# Changing a minibinder against a SpoU-type methyltransferase

The target was a tRNA/rRNA methyltransferase SpoU type domain-containing protein from a marine sediment metagenome, and the sequence here may be just one domain of it.

Target: MEIDGEEMRSVAMIRTKHWNNAYSVMRTANGLGFDYVYLVDLGMGKPPRMNRKKIDLGRRPHDMFQLLTMERFMEEVVPSYNVVSMELTEEAQELVEFEWPENPLIVVGPENGDIPDNILGVGQQVKVSMRDVVNCFNVACAASIAMWDYSSKVKK

The starting minibinder had 83 residues: HLTEAEVEALFDLADYLMDRMYRIAAKNPAAYLGGGYAGEDEDPDDPDAPSLEDIELNLDNERIYPVLDAFNAVQRLLNEHRR

Modelled complex:
């Protein structure tokens, strides 16, 4: 059922440890037409103050996000989406063959940990298989690969 | 539909609310109030000085929720204006 006549697509980052990764995801999401970036259970210090006059005058802002506790994320955000978690589990489908649901919420975990089981259990899991010499993609790269895959398969 | 001046005011408000959140929800509020936050006043060469990487939000503090809600509302307005 379509509500309001427009589908939503968004990204959630769970306990992201570095602002550089969060900003990279925000920029990519904006460029690919994703609606929101949610930072869940923020695990970072206060961001450095930026000279926003330069950014606002000549560039689109890159620091738009929603900040949530895990509890509020699960109660207020997740029910509006179909969750698609990026994880290297045996249950995960290969991204290249994955068929995107309506209203997807792409979820990536922290740089040094896994997506919590309460999130993994809510939706579908996807992976990008890597050569044995690499543990995992950087979290922002994983999110960007997923967003690009969505855009390439669902646009039009 | 927001004017450029209103957009700038909302960005300033978001910065204020973010600072307020860290003051309320800092992992060690007593250290924050006593000038213990890593920042411009800290000696970067002191190995015992806290860094921005060592400070995280204490999201168990219920006092943060009204500020968090306000921050998210401002960010939604800015995001909708951008779209």
């Amino acid at each position: 059922m379509e509500i309001d006549g427009e589908e939503m697509r968004s990204v959630a980052m769970i306990r992201t440890k570095h602002w550089n990764n969060a900003y990279s995801v925000m920029r990519t999401a904006n460029g690919l037409g994703f609606d929101y970036v949610y930072l869940v259970d923020l695990g970072m210090g206060k961001p450095p103050r930026m000279n926003r006059k330069k950014i606002d005058l000549g560039r689109r802002p890159h620091d738009m996000f929603q900040l949530l506790t895990m509890e509020r994320f699960m109660e207020e955000v997740v029910p509006s989406y179909n969750v698609v978690s990026m994880e290297l589990t045996e249950e995960a489908q290969e991204l290249v063959e994955f068929e995107w649901p309506e209203n997807p919420l792409i979820v990536v975990g922290p740089e040094n940990g896994d997506i919590p089981d309460n999130i993994l259990g809510v939706g579908q899991q996807v992976k990008v298989s890597m050569r044995d010499v690499v543990n995992c993609f950087n979290v922002a790269c994983a999110a960007s690969i997923a967003m690009w895959d969505y855009s390439s398969k669902v646009k039009k | 539909h927001l004017t450029e001046a209103e957009v700038e005011a909302l960005f300033d408000l978001a910065d204020y609310l973010m600072d307020r959140m860290y003051r309320i929800a800092a992992k060690n509020p007593a250290a924050y109030l006593g000038g213990g936050y890593a920042g411009e006043d800290e000696d970067p060469d002191d190995p015992d000085a806290p860094s921005l990487e060592d400070i995280e939000l204490n999201l168990d503090n219920e006092r943060i929720y009204p500020v968090l809600d306000a921050f998210n509302a401002v960010q939604r307005l800015l995001n909708e204006h951008r779209r």

The site on the target included a strand from Phe65 to Leu68, the helical residues just before it, a loop from Leu42 to Pro47, and a patch around Asp35 and Tyr36. The binder met it with two helices and the loop between them.

All structures and binding outcomes here were computed, and none was measured. Each candidate was built from and compared with the reference, meaning the best design up to that point.

## Candidate 1: Tyr22Phe

The predicted outcome for Tyr22Phe was a wash, so the starting design remained the reference. In the binder's first helix, Tyr22 had rested against target Gly45 and Lys46 and hydrogen-bonded to the backbone of Met44 and Gly45. Lacking the hydroxyl, phenylalanine gave up those bonds, but it kept the packing and reached target Leu42 as the pose shifted. The ring apparently mattered more than the hydroxyl.

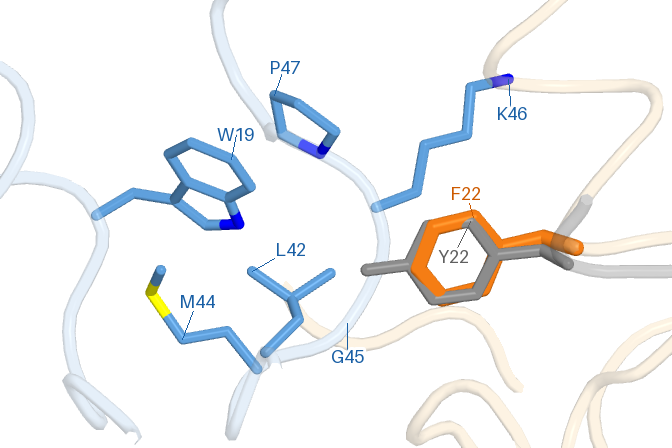
Tyr22Phe near target Leu42, Met44, Gly45 and Lys46, with the old side chain gray, the new one orange and target residues blue. Here and below, any dashes link polar atoms that lie close in one sampled model; the text counts only contacts that most of the models share.

## Candidate 2: Asn72Val and Leu78Tyr

With Asn72Val and Leu78Tyr, both in the second helix, the modelled interaction was strongly disfavoured. Asn72 had hydrogen-bonded to the target strand at Gln66 and Leu67, while Leu78 had touched target Met64. Valine's side chain cannot form hydrogen bonds, and tyrosine is bulkier than leucine. No reliable pose emerged, however, and neither change could be singled out.

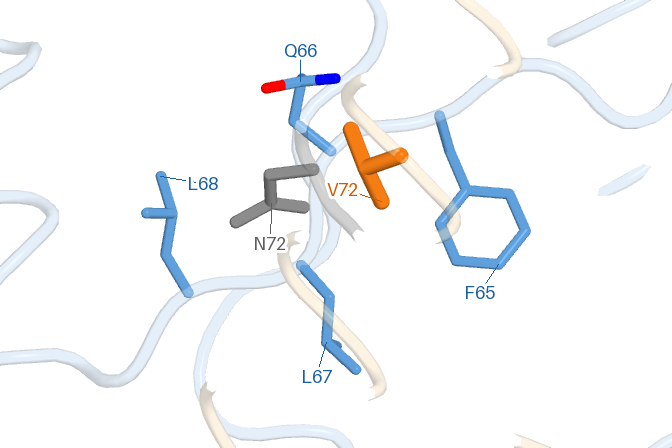
Asn72Val laid onto the earlier design's pose, beside target Phe65, Gln66, Leu67 and Leu68.

## Candidate 3: Phe11Tyr and Asn72Glu

According to the prediction, Phe11Tyr with Asn72Glu made the binder far worse at holding the target, again leaving the pose uncertain. Phe11, in the first helix, had packed against target Met64. Glutamate is longer than Asn72 and cannot donate a side-chain hydrogen bond, which may have spoiled the fit to the strand, though the added hydroxyl at 11 could also have contributed.

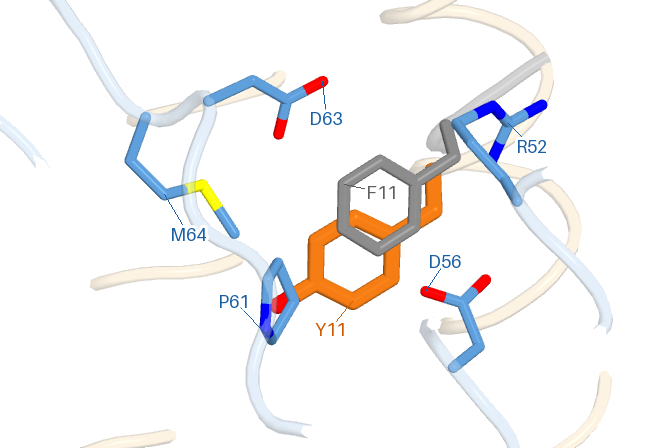
Phe11Tyr laid onto the earlier design's pose, near target Arg52, Asp63 and Met64.

## Candidate 4: Phe11Arg and Tyr22Phe

Introduced together, Phe11Arg and Tyr22Phe were a predicted improvement for binding, and both entered the reference. The pose shifted, and position 11 traded its contact with target Met64 for a salt bridge to Asp63, despite lying near the target's positive Arg60. Phe22 still lay against target Gly45 and Lys46. Since Tyr22Phe alone had been neutral, the arginine was the likelier source of the gain.

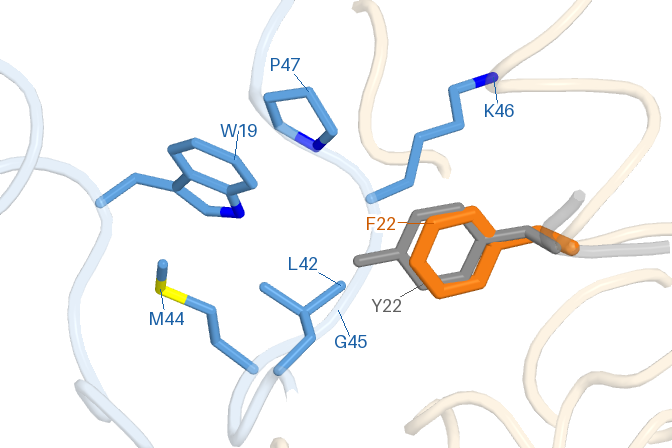
Tyr22Phe beside target Met44, Gly45, Lys46 and Pro47.

## Candidate 5: Phe71Lys and Asn72Trp

Phe71Lys with Asn72Trp seemed to hurt predicted binding badly, and no dependable pose was found. In the second helix, Phe71 had packed against target Phe65 and Leu67, next to Asn72's hydrogen bonds with the strand. Putting a charge on that hydrophobic patch or a large ring beside it could each have been disruptive.

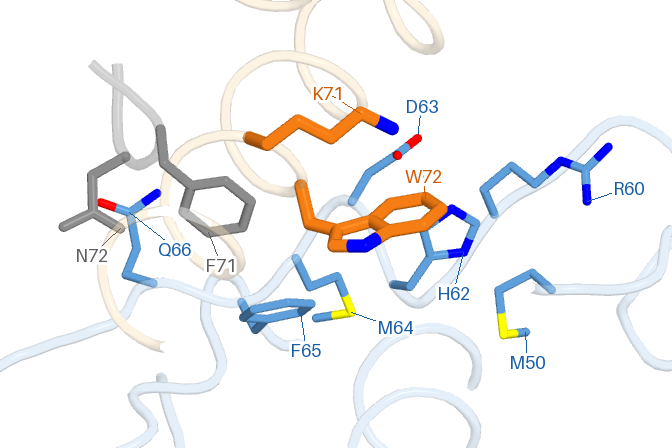
Phe71Lys and Asn72Trp laid onto the earlier design's pose, near target Asp63, Met64, Phe65 and Gln66.

## Candidate 6: Asn79Val

The binder with Asn79Val was expected to bind less avidly than the reference. Late in the second helix, Asn79 had hydrogen-bonded to the backbone of target Asp35 and touched Tyr36, Asp63 and Met64. Valine stayed against Tyr36 and Met64 but lost the bond, suggesting that packing could not replace the amide's polar contact.

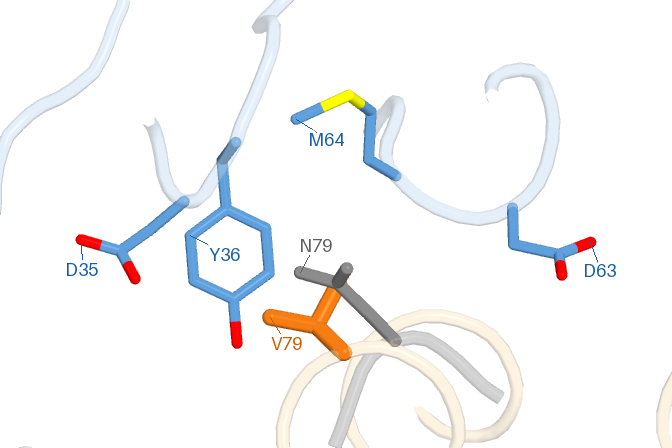
Asn79Val among target Asp35, Tyr36, Asp63 and Met64.

## Candidate 7: Met18Pro and Asn79Tyr

The computed outcome for Met18Pro with Asn79Tyr was a large loss. Proline, which tends to disrupt helices, kept Met18's contacts with target Pro47 and Leu67 but not Phe65. Tyr79 hydrogen-bonded to target Asp35, though no longer to its backbone. The pose moved and binder Arg11 lost its salt bridge, with either change a plausible cause.

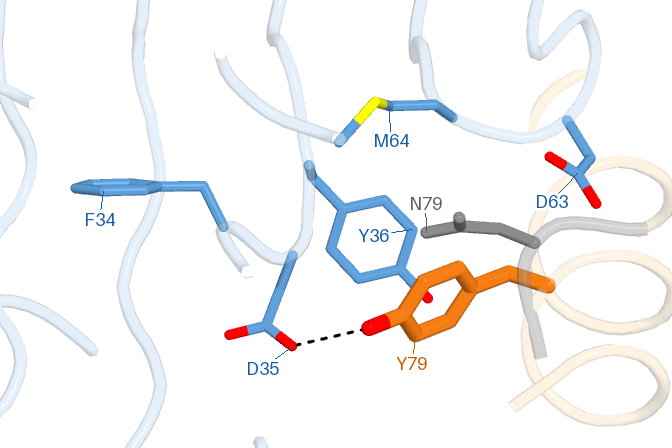
Asn79Tyr near target Phe34, Asp35 and Tyr36.

## Candidate 8: Phe22Glu

Under Phe22Glu, the predicted interaction was disfavoured. Glutamate left target Gly45 and Lys46 and touched Pro47 instead, and in the shifted pose binder Asp19 lost its salt bridge to Lys46. Even with a lysine nearby, this part of the target loop appeared to prefer a flat ring to an acid.

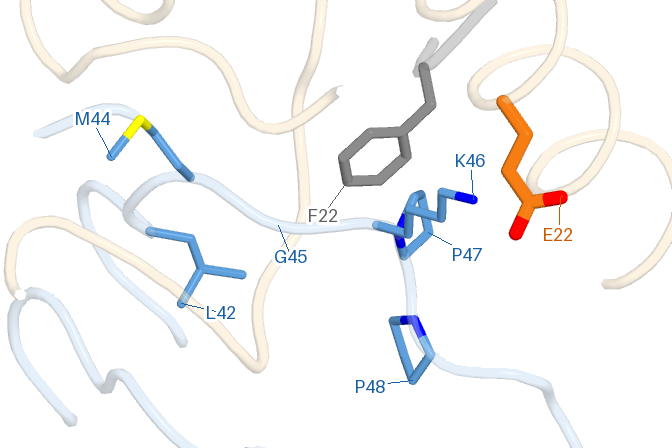
Phe22Glu beside target Gly45, Lys46 and Pro47.

## Candidate 9: Arg11Gln

In the model, Arg11Gln made the binder worse at holding the target. The shorter, neutral glutamine only grazed the surface around target Arg60 and Asp63. It removed both the like-charge encounter with Arg60 and the salt bridge to Asp63, so the bridge was probably worth more than the repulsion cost.

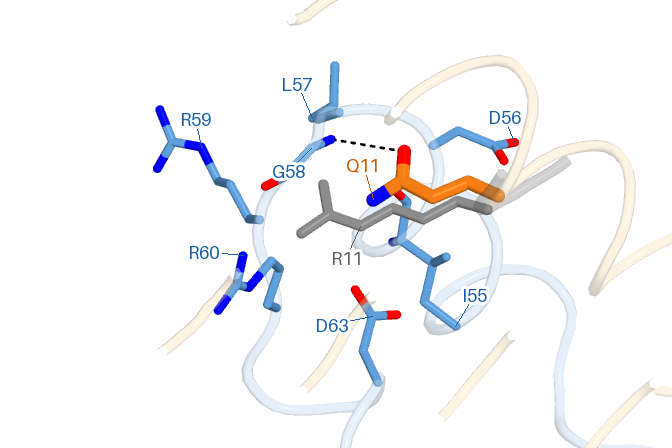
Arg11Gln near target Arg59, Arg60 and Asp63.

## Candidate 10: Gly35Pro, Tyr65Val and Leu68Val

Gly35Pro, Tyr65Val and Leu68Val together were a computed improvement for binding, and all were carried forward. Position 35, in the binder's loop, had no lasting target contact before or after. In the second helix, Tyr65 had rested on target Thr69, whereas valine just brushed Arg72. Val68 kept leucine's contact with target Leu67. Proline may have stiffened the loop, but the contacts did not explain the gain, and no change was tested alone.

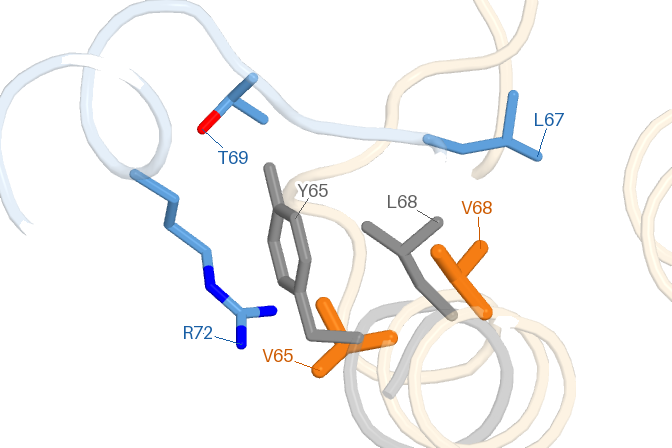
Tyr65Val and Leu68Val near target Leu67, Thr69 and Arg72.

## Candidate 11: Ala14Arg and Asn28Asp

Ala14Arg with Asn28Asp seemed to help in the prediction, and this became the reference. Ala14, roughly a helical turn from Arg11, had scarcely reached target Arg52. The long, positive arginine formed a salt bridge with target Asp63 and a hydrogen bond to the backbone of His62. Loop position 28 made no steady contact in either form. Arg14 thus offered the more visible explanation, although its effect was not isolated.

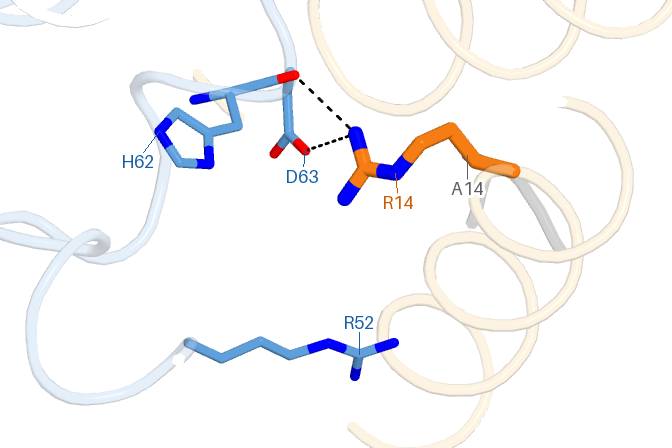
Ala14Arg near target Arg52, His62 and Asp63.

## Candidate 12: Leu78Tyr

The binder with Leu78Tyr was predicted to bind far less avidly than the reference. Both leucine and tyrosine lay against target Asp63, but the surroundings rearranged: binder Arg11 lost its salt bridge to that aspartate while Arg82 gained one. The larger ring may have crowded this spot. It could also have contributed to candidate 2's loss, which therefore could not be pinned on Asn72Val.

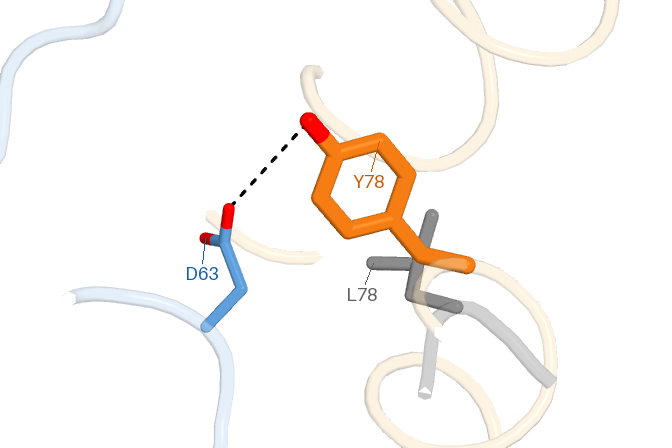
Leu78Tyr beside target Asp63.

## Candidate 13: Phe22Trp and Asn79Leu

The modelled outcome for Phe22Trp with Asn79Leu was a loss. Tryptophan extended the packing from target Gly45 and Lys46 to Leu42 and Pro47. Leucine touched target Asp35 and Tyr36 but lacked asparagine's hydrogen bond to the backbone. That echoed Asn79Val, though it left tryptophan's own effect unknown.

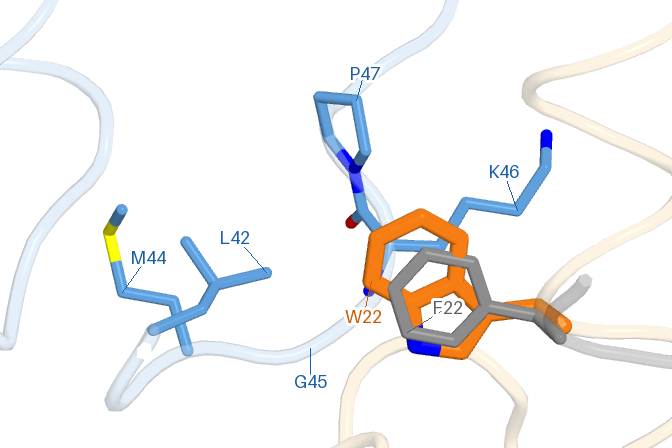
Phe22Trp beside target Leu42, Gly45, Lys46 and Pro47.

## Candidate 14: Phe22Tyr and Asn79His

With Phe22Tyr and Asn79His, the computed interaction was disfavoured. Tyrosine restored the hydrogen bonds to the backbone of target Met44 and Gly45. Histidine, although polar, did not reproduce Asn79's bond to target Asp35, and binder Arg82 lost its contacts with target Phe34, Arg60 and Met64. Tyrosine and phenylalanine had earlier been interchangeable at 22, making histidine the likelier cause.

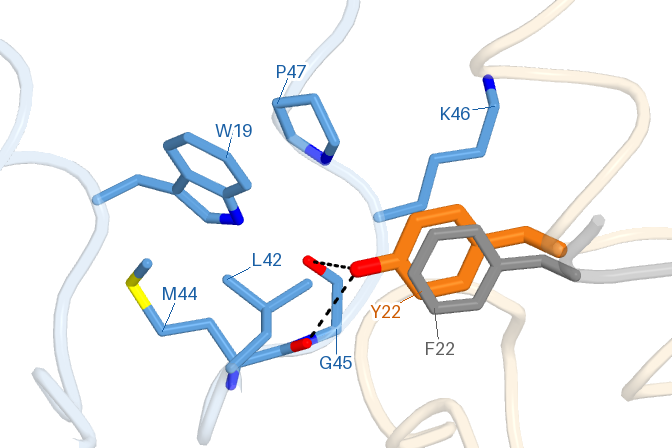
Phe22Tyr beside target Met44, Gly45 and Lys46.

## Candidate 15: Glu42Asp

According to the prediction, Glu42Asp left the binder no better or worse at holding the target, and it was not kept. The change shortened a loop side chain while preserving its charge, and neither version made steady contact with the target.

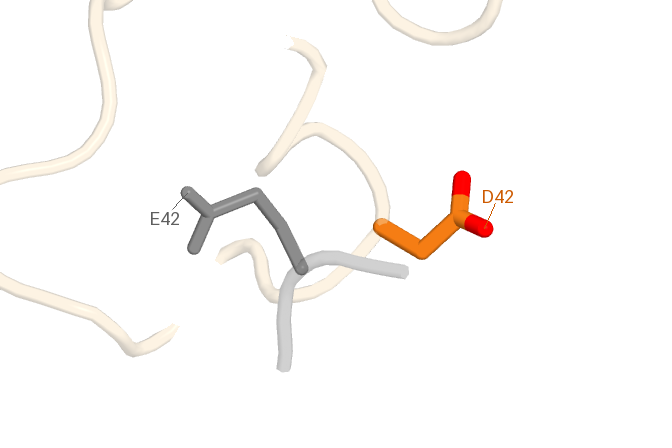
Glu42Asp, with the old binder laid onto the new pose and no target residue close enough to draw.

## Candidate 16: Tyr32Arg

Introduced into this binder, Tyr32Arg was a predicted improvement, and it joined the reference. Neither residue at this loop position touched the target consistently, so direct contacts offered no explanation. An effect on loop shape or on the acidic binder's overall charge was possible, but only a guess.

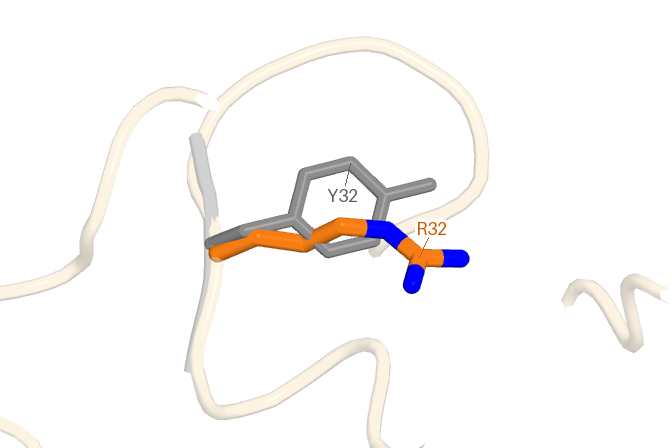
Tyr32Arg, with no target residue close enough to draw.

## Candidate 17: Asp69Glu

Asp69Glu seemed to do nothing for predicted binding, and the reference stood. Asp69, in the second helix, had formed a salt bridge with target Arg72, which the longer glutamate only skimmed. That bridge apparently contributed little.

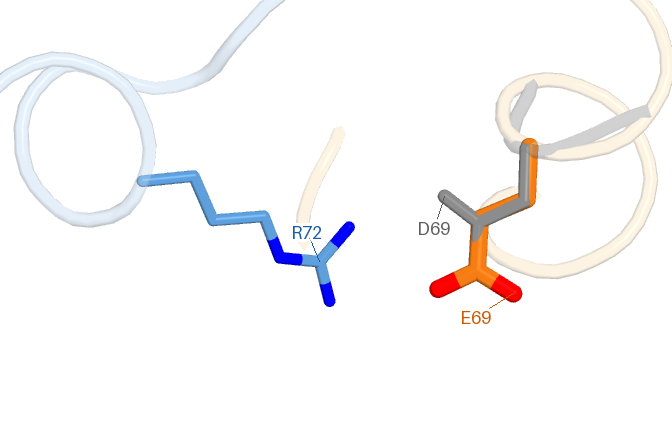
Asp69Glu beside target Arg72.

## The final design

Candidate 16 was the best overall, with a confidently modelled interface and far better predicted binding than the start. It carried Phe11Arg, Ala14Arg, Tyr22Phe, Asn28Asp, Tyr32Arg, Gly35Pro, Tyr65Val and Leu68Val.

Final sequence: HLTEAEVEALRDLRDYLMDRMFRIAAKDPAARLGPGYAGEDEDPDDPDAPSLEDIELNLDNERIVPVVDAFNAVQRLLNEHRR

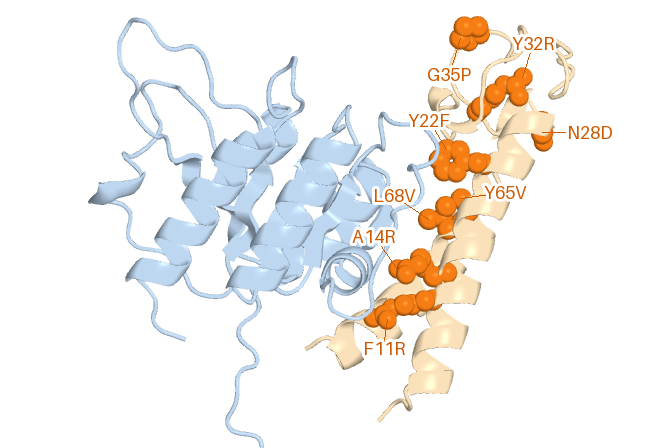
The whole final complex, with the target pale blue, the binder pale orange and side chains that differ from the start shown as orange spheres.

## What this target wants from a binder

The predictions favoured long, positive side chains facing target Asp63, supplied by binder Arg11 and Arg14, with the clearest evidence at 11. At binder position 22, they favoured an aromatic ring against target Gly45 and Lys46, and either phenylalanine or tyrosine served.

The target's Pro47, Phe65 and Leu67 formed a hydrophobic patch, covered in the final model by binder Met18, Met21, Val68 and Phe71. Beside it, binder Asn72 hydrogen-bonded to the target strand and Asn79 to the backbone of target Asp35. Every candidate replacing either asparagine was predicted to bind worse, though only position 79 was changed alone. Binder Gln75, Arg82 and Arg83 added polar contacts that were never tested directly.

The predictions argued against glutamine at 11, glutamate at 22, tyrosine at 78 and valine at 79, and less directly against proline at 18 or lysine at 71. They tolerated swaps between the acids at 42 and 69, and the gain from Arg32 suggested that loop positions without steady target contact can still matter.